# Editing a nanobody against dodecin

The target was dodecin: MATTSINSGAIKIVELVGISKKSFDDAAAQAVKKASESIKGITGVEIISQSAKVSNGKITQYRANVKLAFAVK

The starting nanobody, numbered sequentially rather than by an antibody scheme, was: QVQLVESGGGLVQPGGSLRLSCAASGFRFFLKSMIWVRQAPGKGPEWIAYILLTGEIYRDDSTKGRFTISRDNAKNTLYLQMTSLKPEDTALYYCARDRFPLGGPDYRGPGTQVTVSS

Here is the predicted structure of the unmutated complex.
């Protein structure tokens, strides 16, 4: 039975900021990776926003603000 | 544009094997949970295998042990390895993208036909 198939119940949403020196995609991946260390059954990710730290005309940090979805029992 | 294109179907004898591919483009594949679905003539769609964006896998009991879902995020490609095929596996097989947050397909490919017959 798929973890996303719910006849009744709730979906828990958590919001994280993933951080990377490499790229926005890696920033999102870091958020998923870290969350999955303690959360099973993460079925979906929504990118809310992306932002970057700039120093001396260069991007020095990539940030992805994401929502992650998983089922609540 | 979201695009999903399946390949690898065909006619195969009972007991045979096939490997289906689903090439994805137009979205961040690595952030999406993905589904293999089949639909036989006169029947509704049947979810057969589900792989989360984290790599966690959920399979239907009827094909458990014979069908293996996998993904290659570097190639934006979803796979279904089918073995020990039976005539009742005859169906149109398509991949679908899972919808945030409740799940369920929001986009699907046109499918690839699998026919298992002597």
């Amino acid at each position: 039975m798929a973890t996303t198939s719910i006849n009744s119940g709730a979906i828990k949403i958590v919001e994280l900021v993933g951080i990377s020196k490499k790229s926005f995609d890696d920033a999102a991946a870091q958020a998923v990776k870290k969350a999955s260390e303690s959360i099973k059954g993460i079925t979906g990710v929504e990118i809310i926003s992306q932002s970057a730290k700039v120093s001396n005309g260069k991007i020095t940090q990539y940030r992805a603000n994401v929502k992650l979805a998983f089922a609540v029992k | 544009q979201v695009q999903l294109v399946e390949s690898g179907g065909g006619l195969v004898q009972p007991g045979g094997s096939l490997r289906l591919s689903c090439a994805a483009s137009g979205f961040r594949f690595f952030l999406k949970s993905m589904i293999w679905v089949r639909q036989a003539p006169g029947k509704g769609p049947e979810w057969i295998a589900y792989i989360l964006l984290t790599g966690e896998i959920y399979r239907d009991d009827s094909t458990k042990g014979r069908f293996t879902i996998s993904r290659d995020n570097a190639k934006n490609t979803l796979y279904l390895q089918m073995t020990s095929l039976k005539p009742e596996d005859t169906a149109l097989y398509y991949c679908a993208r899972d919808r945030f947050p409740l799940g369920g397909p929001d986009y699907r490919g046109p499918g690839t036909q699998v026919t298992v017959s002597s």

Every structure and binding effect described here was predicted by computation, not measured.

## Design 1: p.Phe30His and p.Leu102Tyr

With p.Phe30His and p.Leu102Tyr, predicted recognition of dodecin was about equal to that of the starting nanobody. In the binder's CDR1 loop, Phe30 had rested against target helix residues Asp25 and Ala29, whereas the more polar histidine kept only Asp25. In CDR3, tyrosine covered target Ile11 as leucine had. Neither edit was kept, and the start remained the parent sequence, the best so far and the basis for further edits.

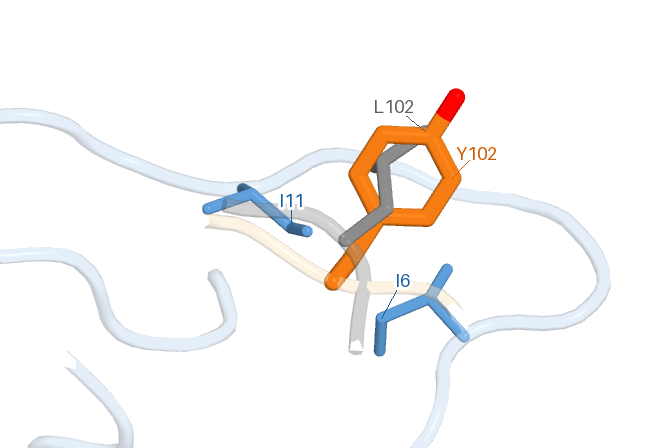
The p.Leu102Tyr edit, with the old side chain gray, the new one orange, and target Ile6 and Ile11 blue. Throughout, dashed lines are the polar contacts of just the one model drawn; the discussion ignores those that don't recur across predictions.

## Design 2: p.Pro101Phe and p.Leu102Ser

The affinity of the p.Pro101Phe and p.Leu102Ser variant was estimated to be close to that of the parent sequence. Binder Pro101 had only grazed the target, while phenylalanine lay against its Ile11 and Ile13. The small, polar serine gave up leucine's contact with target Ile11, so a hydrophobic gain may have offset a loss. The pair was not kept.

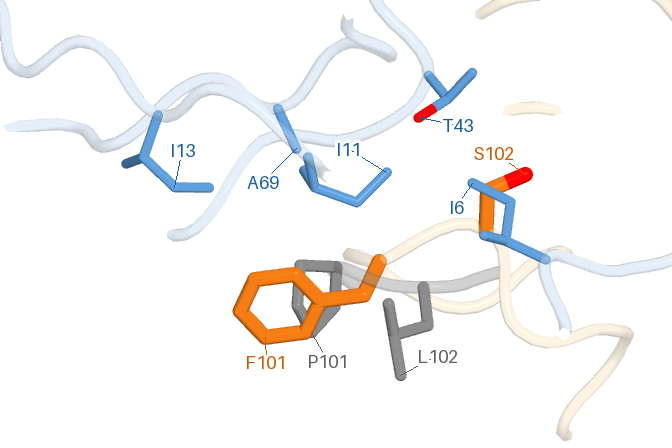
Edits p.Pro101Phe and p.Leu102Ser with target Ile11 and Ile13.

## Design 3: p.Asp98Met and p.Gly103Leu

Together, p.Asp98Met and p.Gly103Leu were predicted to leave binding about as strong as in the parent sequence. Binder Asp98 had skimmed target Thr4 and Thr43, and methionine found no lasting partner. Leucine reached target Ile6, which glycine had not, but this extra CDR3 packing brought no net benefit, and the edits were dropped.

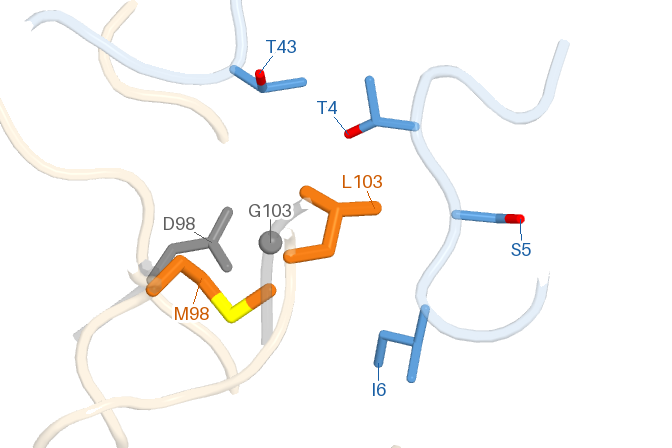
Edits p.Asp98Met and p.Gly103Leu with target Thr4, Ile6 and Thr43.

## Design 4: p.Leu31Tyr and p.Phe100Ile

The prediction placed p.Leu31Tyr with p.Phe100Ile far below the parent sequence. Binder Leu31 had sat against target Val45 and Ile47, while binder Phe100 had spanned the target strands at Gly44 to Glu46 and Lys67 to Ala69. The variant could not be positioned reliably. Tyrosine may have been too bulky, or branched isoleucine a poor substitute for a flat ring.

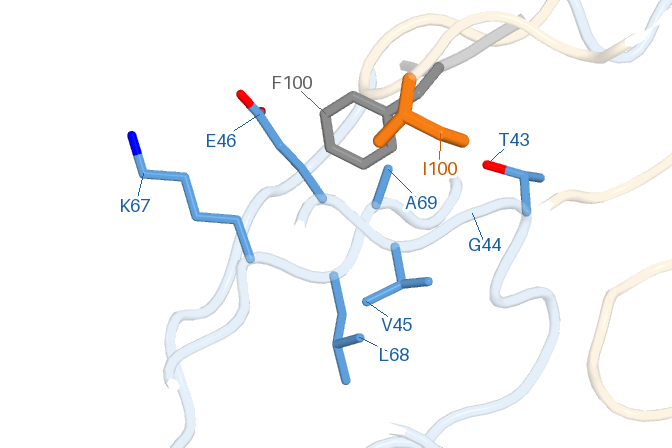
The p.Phe100Ile edit with target Gly44, Val45, Glu46 and Ala69.

## Design 5: p.Leu53Pro and p.Leu102Ile

The binder carrying p.Leu53Pro and p.Leu102Ile was expected to bind more tightly than the parent sequence. In CDR2, proline touched just target Thr43, where leucine had reached Val32 and Ile42 through Val45. Binder Ile102 traded packing on target Ile11 for a backbone hydrogen bond with target Ile6.

Elsewhere, binder Leu31 paired its backbone with that of target Val45, and framework Trp47 reached target Met1. Better backbone pairing may have outweighed the lost packing, though neither edit could be credited alone. Both entered the parent sequence.

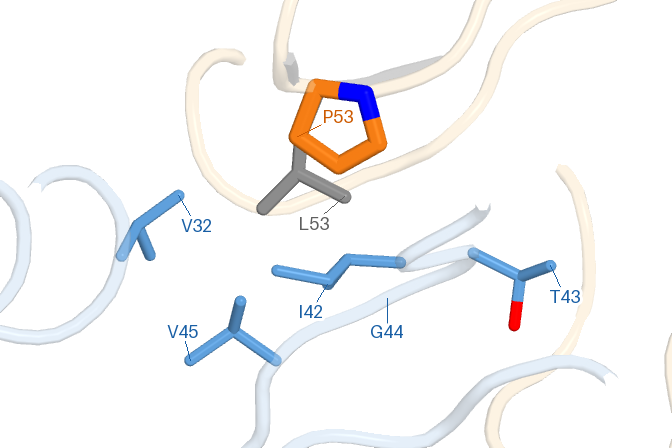
The p.Leu53Pro edit with target Val32 and Ile42 through Val45.

## Design 6: p.Leu31Tyr and p.Pro101Val

In the p.Leu31Tyr and p.Pro101Val variant, modelled recognition was far poorer than in the new parent sequence. No dependable complex emerged. Binder Leu31 had both bonded to and packed against the target strand at Val45, whereas binder Pro101 had made only glancing contacts. Crowding by tyrosine was therefore the likelier explanation.

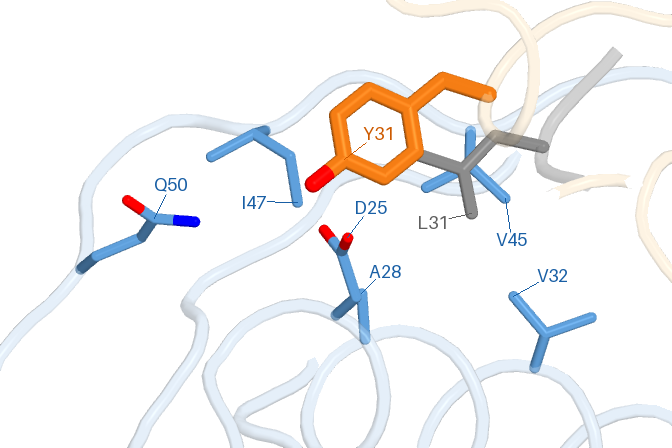
The p.Leu31Tyr edit with target Ala28, Val32, Val45 and Ile47.

## Design 7: p.Tyr50Ala and p.Gly103Leu

The edits p.Tyr50Ala and p.Gly103Leu were predicted to weaken binding relative to the parent sequence. Alanine removed the CDR2 ring that had supported target Thr4. Leucine merely brushed target Thr3, much as glycine had brushed Thr4 and Ser5. Packing on target Met1 and the backbone bond to target Ile6 also vanished, suggesting a looser hold on dodecin's N-terminal segment.

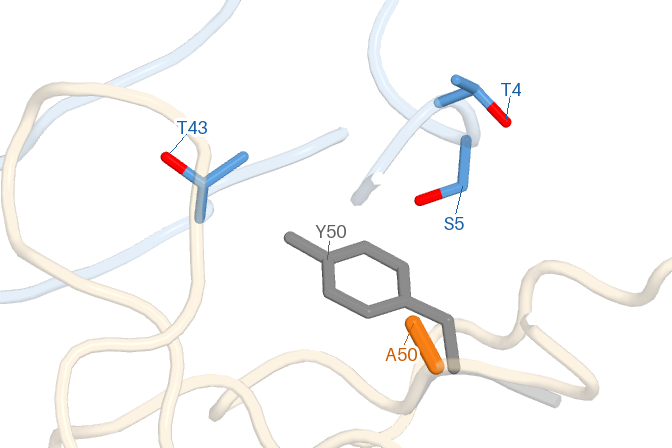
The p.Tyr50Ala edit with target Thr4, Ser5 and Thr43.

## Design 8: p.Tyr50Pro and p.Phe100Arg

Computation ranked p.Tyr50Pro with p.Phe100Arg far beneath the parent sequence. The edits removed the rings that had met target Thr4 and the strand surface around target Val45, and no trustworthy binding geometry remained. Proline can distort a strand, and charged, flexible arginine is a poor stand-in for phenylalanine, so either could have contributed.

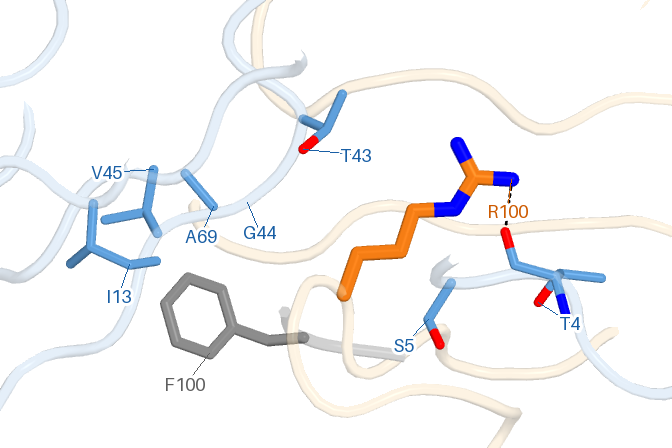
The p.Phe100Arg edit with target Ile13, Gly44, Val45 and Ala69.

## Design 9: p.Ser33Asn and p.Pro105Ala

With p.Ser33Asn and p.Pro105Ala, expected binding was much looser than for the parent sequence. Binder Ser33 had hydrogen-bonded to the backbone of target Thr43, while binder Pro105 had no consistent contact. The variant's placement was uncertain. Asparagine may have been too long for serine's niche, or losing proline may have altered the shape of CDR3.

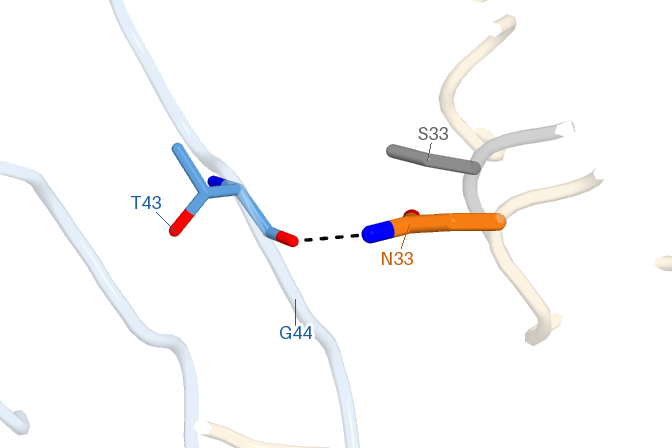
The p.Ser33Asn edit with target Thr43 and Gly44.

## Design 10: p.Phe30Arg and p.Gly103Tyr

Predicted recognition by the p.Phe30Arg and p.Gly103Tyr variant fell far short of the parent sequence. Binder Phe30 had covered target Asp25, Ala28 and Ala29, and binder Gly103 had lightly touched target Thr4 and Ser5. No credible complex was obtained. Despite the nearby aspartate, arginine may have suited the alanine patch poorly, although the added tyrosine could also have interfered.

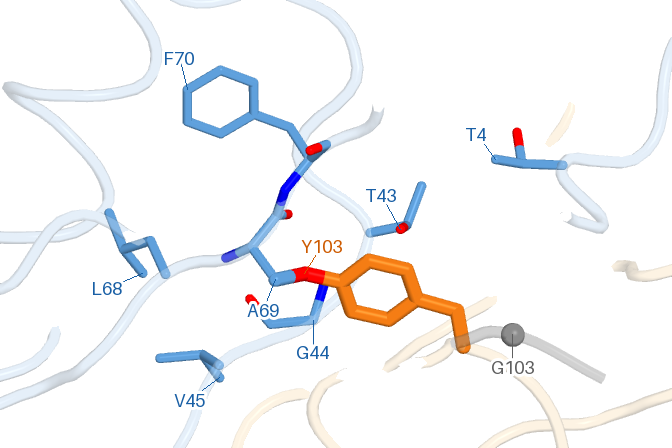
The p.Gly103Tyr edit with target Thr4, Thr43, Val45 and Ala69.

## Design 11: p.Thr54Asn and p.Glu56Pro

Affinity with p.Thr54Asn and p.Glu56Pro was estimated to be much lower than that of the parent sequence. Binder Thr54 had only skirted target Val32 and Ser36, but binder Glu56 had hydrogen-bonded to the backbone of target Gly41. The new contacts could not be assigned. Proline, lacking both a backbone NH and a polar side chain, may have broken that bond or bent CDR2.

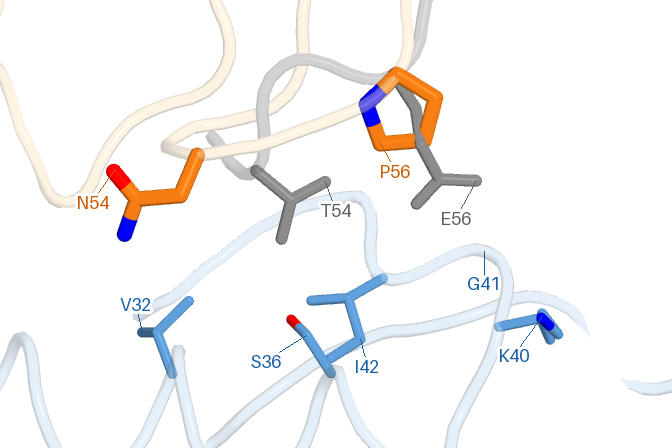
Edits p.Thr54Asn and p.Glu56Pro with target Ser36, Lys40 and Gly41.

## Design 12: p.Leu52Asn and p.Gly104Asp

Introducing p.Leu52Asn and p.Gly104Asp made modelled binding weaker than in the parent sequence. Asparagine replaced leucine's packing on target Gly41 and Thr43 with a hydrogen bond to the backbone of target Ile42. Aspartate lost glycine's faint contacts with target Thr4 and Ser5.

Binder Pro101 gained a bond to target Thr43, but binder Leu31 lost its backbone pairing, and binder Trp47 and Pro53 lost packing on target Met1 and Thr43. These losses may have outweighed the new bonds, and the parent sequence stayed unchanged.

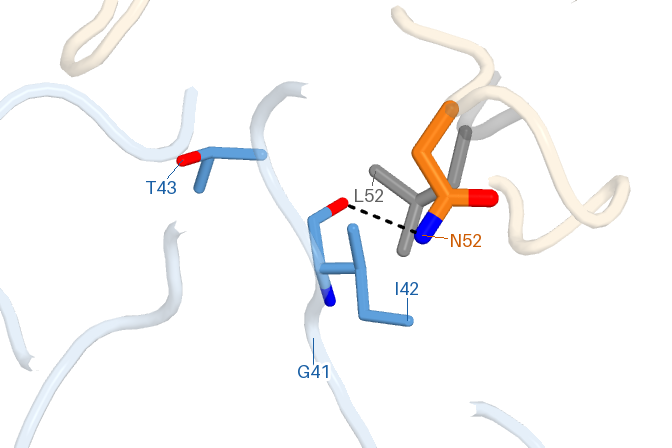
The p.Leu52Asn edit with target Gly41, Ile42 and Thr43.

## Design 13: p.Arg28Lys and p.Asp98Gly

The calculation put p.Arg28Lys with p.Asp98Gly above the parent sequence. In CDR1, lysine preserved arginine's salt bridge to target Asp25 and packing on Ile47, while dropping the hydrogen bond to Gln50. Glycine gave up the bond that aspartate had made to target Thr4 in this parent.

Nearby, binder Pro101 gained packing on target Ile13 and a backbone bond to target Thr43, and binder Ile102 exchanged its bond with target Ile6 for packing on Ile11. Glycine's flexibility may have let CDR3 settle against the strands, but its effect was not isolated. Both edits were carried forward.

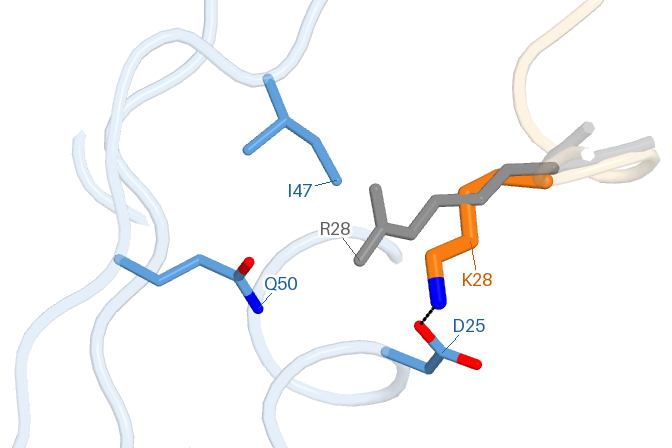
The p.Arg28Lys edit with target Asp25, Ile47 and Gln50.

## Design 14: p.Phe100His and p.Ile102His

In the p.Phe100His and p.Ile102His variant, computed recognition was far poorer than in the updated parent sequence. Binder Phe100 had lain across the target strands, with binder Ile102 against target Ile11. No convincing arrangement was found for the histidines, whose polar rings may have been costly to bury there.

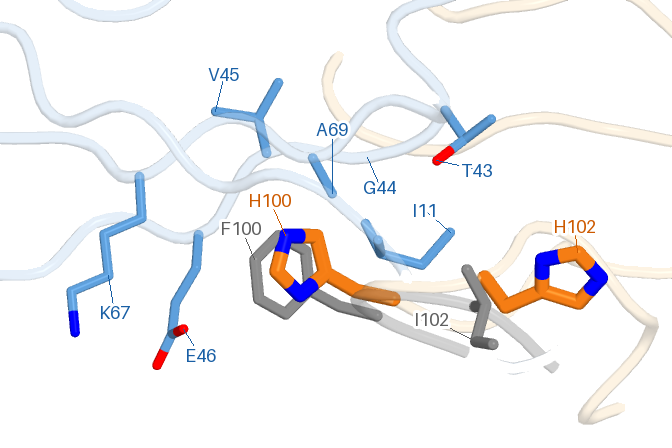
Edits p.Phe100His and p.Ile102His with target Ile11, Val45 and Ala69.

## Design 15: p.Leu31His and p.Leu52Ile

The estimated affinity of the p.Leu31His and p.Leu52Ile variant was far below that of the parent sequence. Binder Leu31 had nestled among target Ala28, Val45 and Ile47, and binder Leu52 against target Gly41. The variant had no reliable bound position. Histidine plausibly mismatched the nonpolar site, though isoleucine's branching could also have disturbed CDR2.

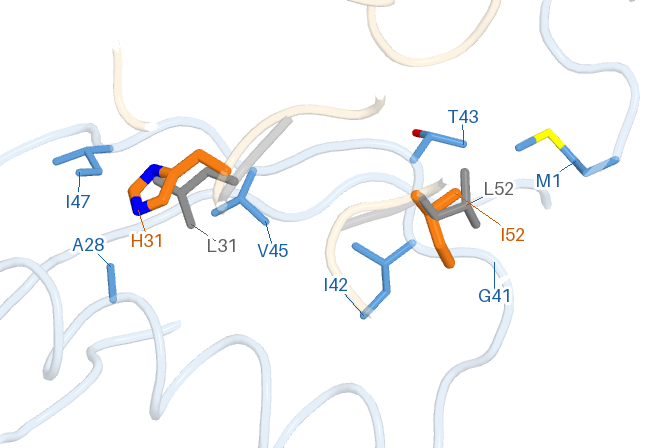
Edits p.Leu31His and p.Leu52Ile, overlaid on the parent's pose, with target Ala28, Gly41, Val45 and Ile47.

## Design 16: p.Phe30Gln and p.Glu56Tyr

Combining p.Phe30Gln and p.Glu56Tyr was predicted to render binding much weaker than in the parent sequence. The original residues had covered the target helix around Ala28 and bonded to the backbone of target Gly41. Their replacements could not be placed with confidence, but glutamine may have lacked the nonpolar surface needed at the helix, and tyrosine may have fitted the loop poorly.

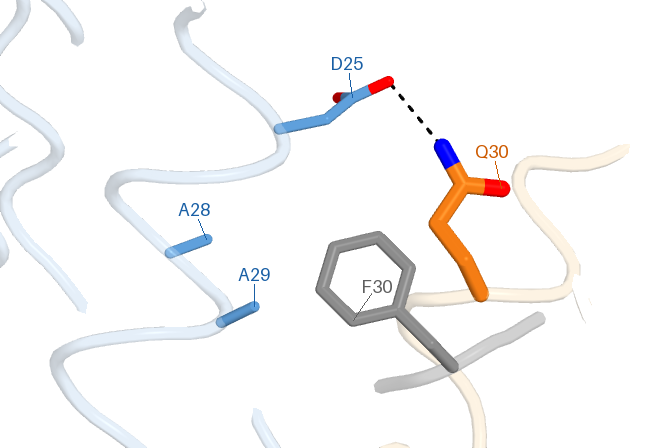
The p.Phe30Gln edit with target Asp25, Ala28 and Ala29.

## Design 17: p.Phe30Asn and p.Leu52Tyr

Modelling placed p.Phe30Asn with p.Leu52Tyr far below the parent sequence. Asparagine scarcely reached target Ala29, surrendering phenylalanine's hold on the helix. Tyrosine extended leucine's contact with target Gly41 to Ile42 and Thr43, and binder Pro53 reached target Gly44. The added CDR2 packing apparently could not compensate for uncovering the helix.

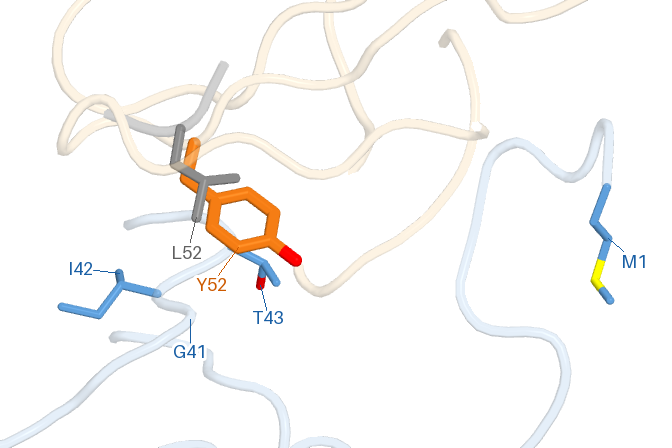
The p.Leu52Tyr edit with target Gly41, Ile42 and Thr43.

## Design 18: p.Lys28His and p.Leu31Phe

The binder with p.Lys28His and p.Leu31Phe was expected to bind far more loosely than the parent sequence. Histidine reduced the salt bridge with target Asp25 to a hydrogen bond and lost target Ile47. Phenylalanine kept leucine's contacts and added target Val32, but neighbouring binder Phe30 left target Asp25 and Ala28 and also met Val32. Weaker charge pairing, displacement by the larger ring, or both may have been responsible.

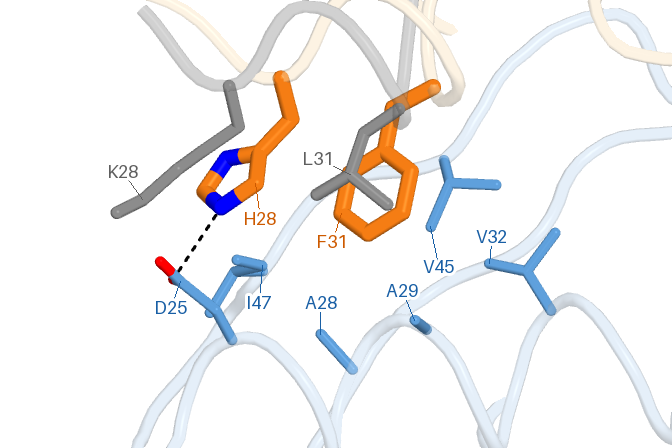
Edits p.Lys28His and p.Leu31Phe with target Asp25, Val32, Val45 and Ile47.

## Design 19: p.Leu52Asn and p.Gly104Asp

With p.Leu52Asn and p.Gly104Asp, predicted recognition improved over the parent sequence, and both edits were kept. Where leucine had touched target Gly41, asparagine packed against target Ile42 and hydrogen-bonded to its backbone. Binder position 104 had no steady partner before or after. Binder Pro53 moved from target Thr43 to Ile42, and binder Thr54 and Glu56 met target Ser36 and Lys40, although binder Ile102 left target Ile11.

The same pair had fared worse in design 12, before p.Arg28Lys and p.Asp98Gly were present. This time the backbone pairing of binder Leu31 survived, which may explain why the outcome depended on the background.

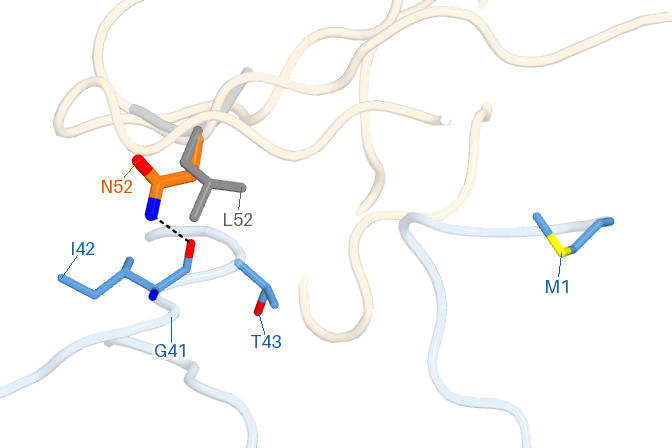
The p.Leu52Asn edit with target Met1, Gly41, Ile42 and Thr43.

## The resulting nanobody

Design 19 was the best overall, combining p.Arg28Lys, p.Leu52Asn, p.Leu53Pro, p.Asp98Gly, p.Leu102Ile and p.Gly104Asp. Its predicted binding was far better than that of the start, with moderate confidence in the modelled interface.

Its sequence was: QVQLVESGGGLVQPGGSLRLSCAASGFKFFLKSMIWVRQAPGKGPEWIAYINPTGEIYRDDSTKGRFTISRDNAKNTLYLQMTSLKPEDTALYYCARGRFPIGDPDYRGPGTQVTVSS

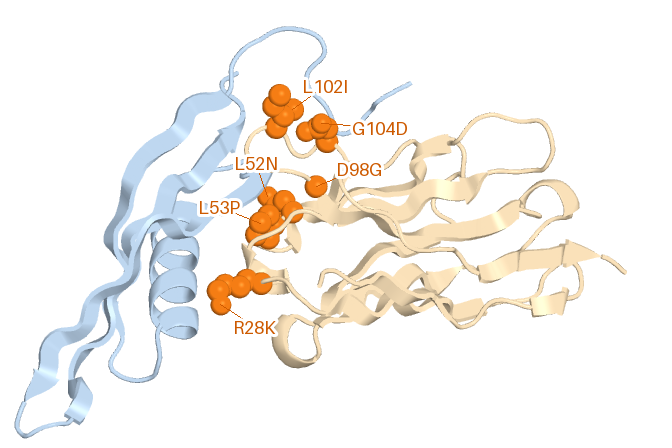
The whole final complex, with dodecin pale blue, the binder pale orange and side chains that differ from the start as orange spheres.

## What dodecin wanted from a binder

The predictions favored a nonpolar core on the binder: a ring at position 30 over the target helix, leucine at 31 against target Val45 and Ile47, and phenylalanine at 100 across the strands. Around it, they favored a positive residue at binder position 28 for target Asp25, and aromatic Trp47 and Tyr50 against the target's N-terminal segment. Binder Leu31, Ser33, Asn52 and Glu56 supplied hydrogen bonds to the target backbone between Gly41 and Val45. Binder Pro53 and Gly98 accompanied gains, perhaps by shaping their loops, while positions 101 to 103 tolerated some variety.

Designs fared poorly with a ring at binder position 31, with arginine, glutamine or asparagine at 30, or with any tested replacement of binder Ser33, Tyr50, Glu56 or Phe100. Because edits came in pairs, these single-position lessons remained inferences. Overall, the predictions favored preserving the nonpolar core and backbone bonds over simply adding contacts, and judging each edit in the sequence that would carry it.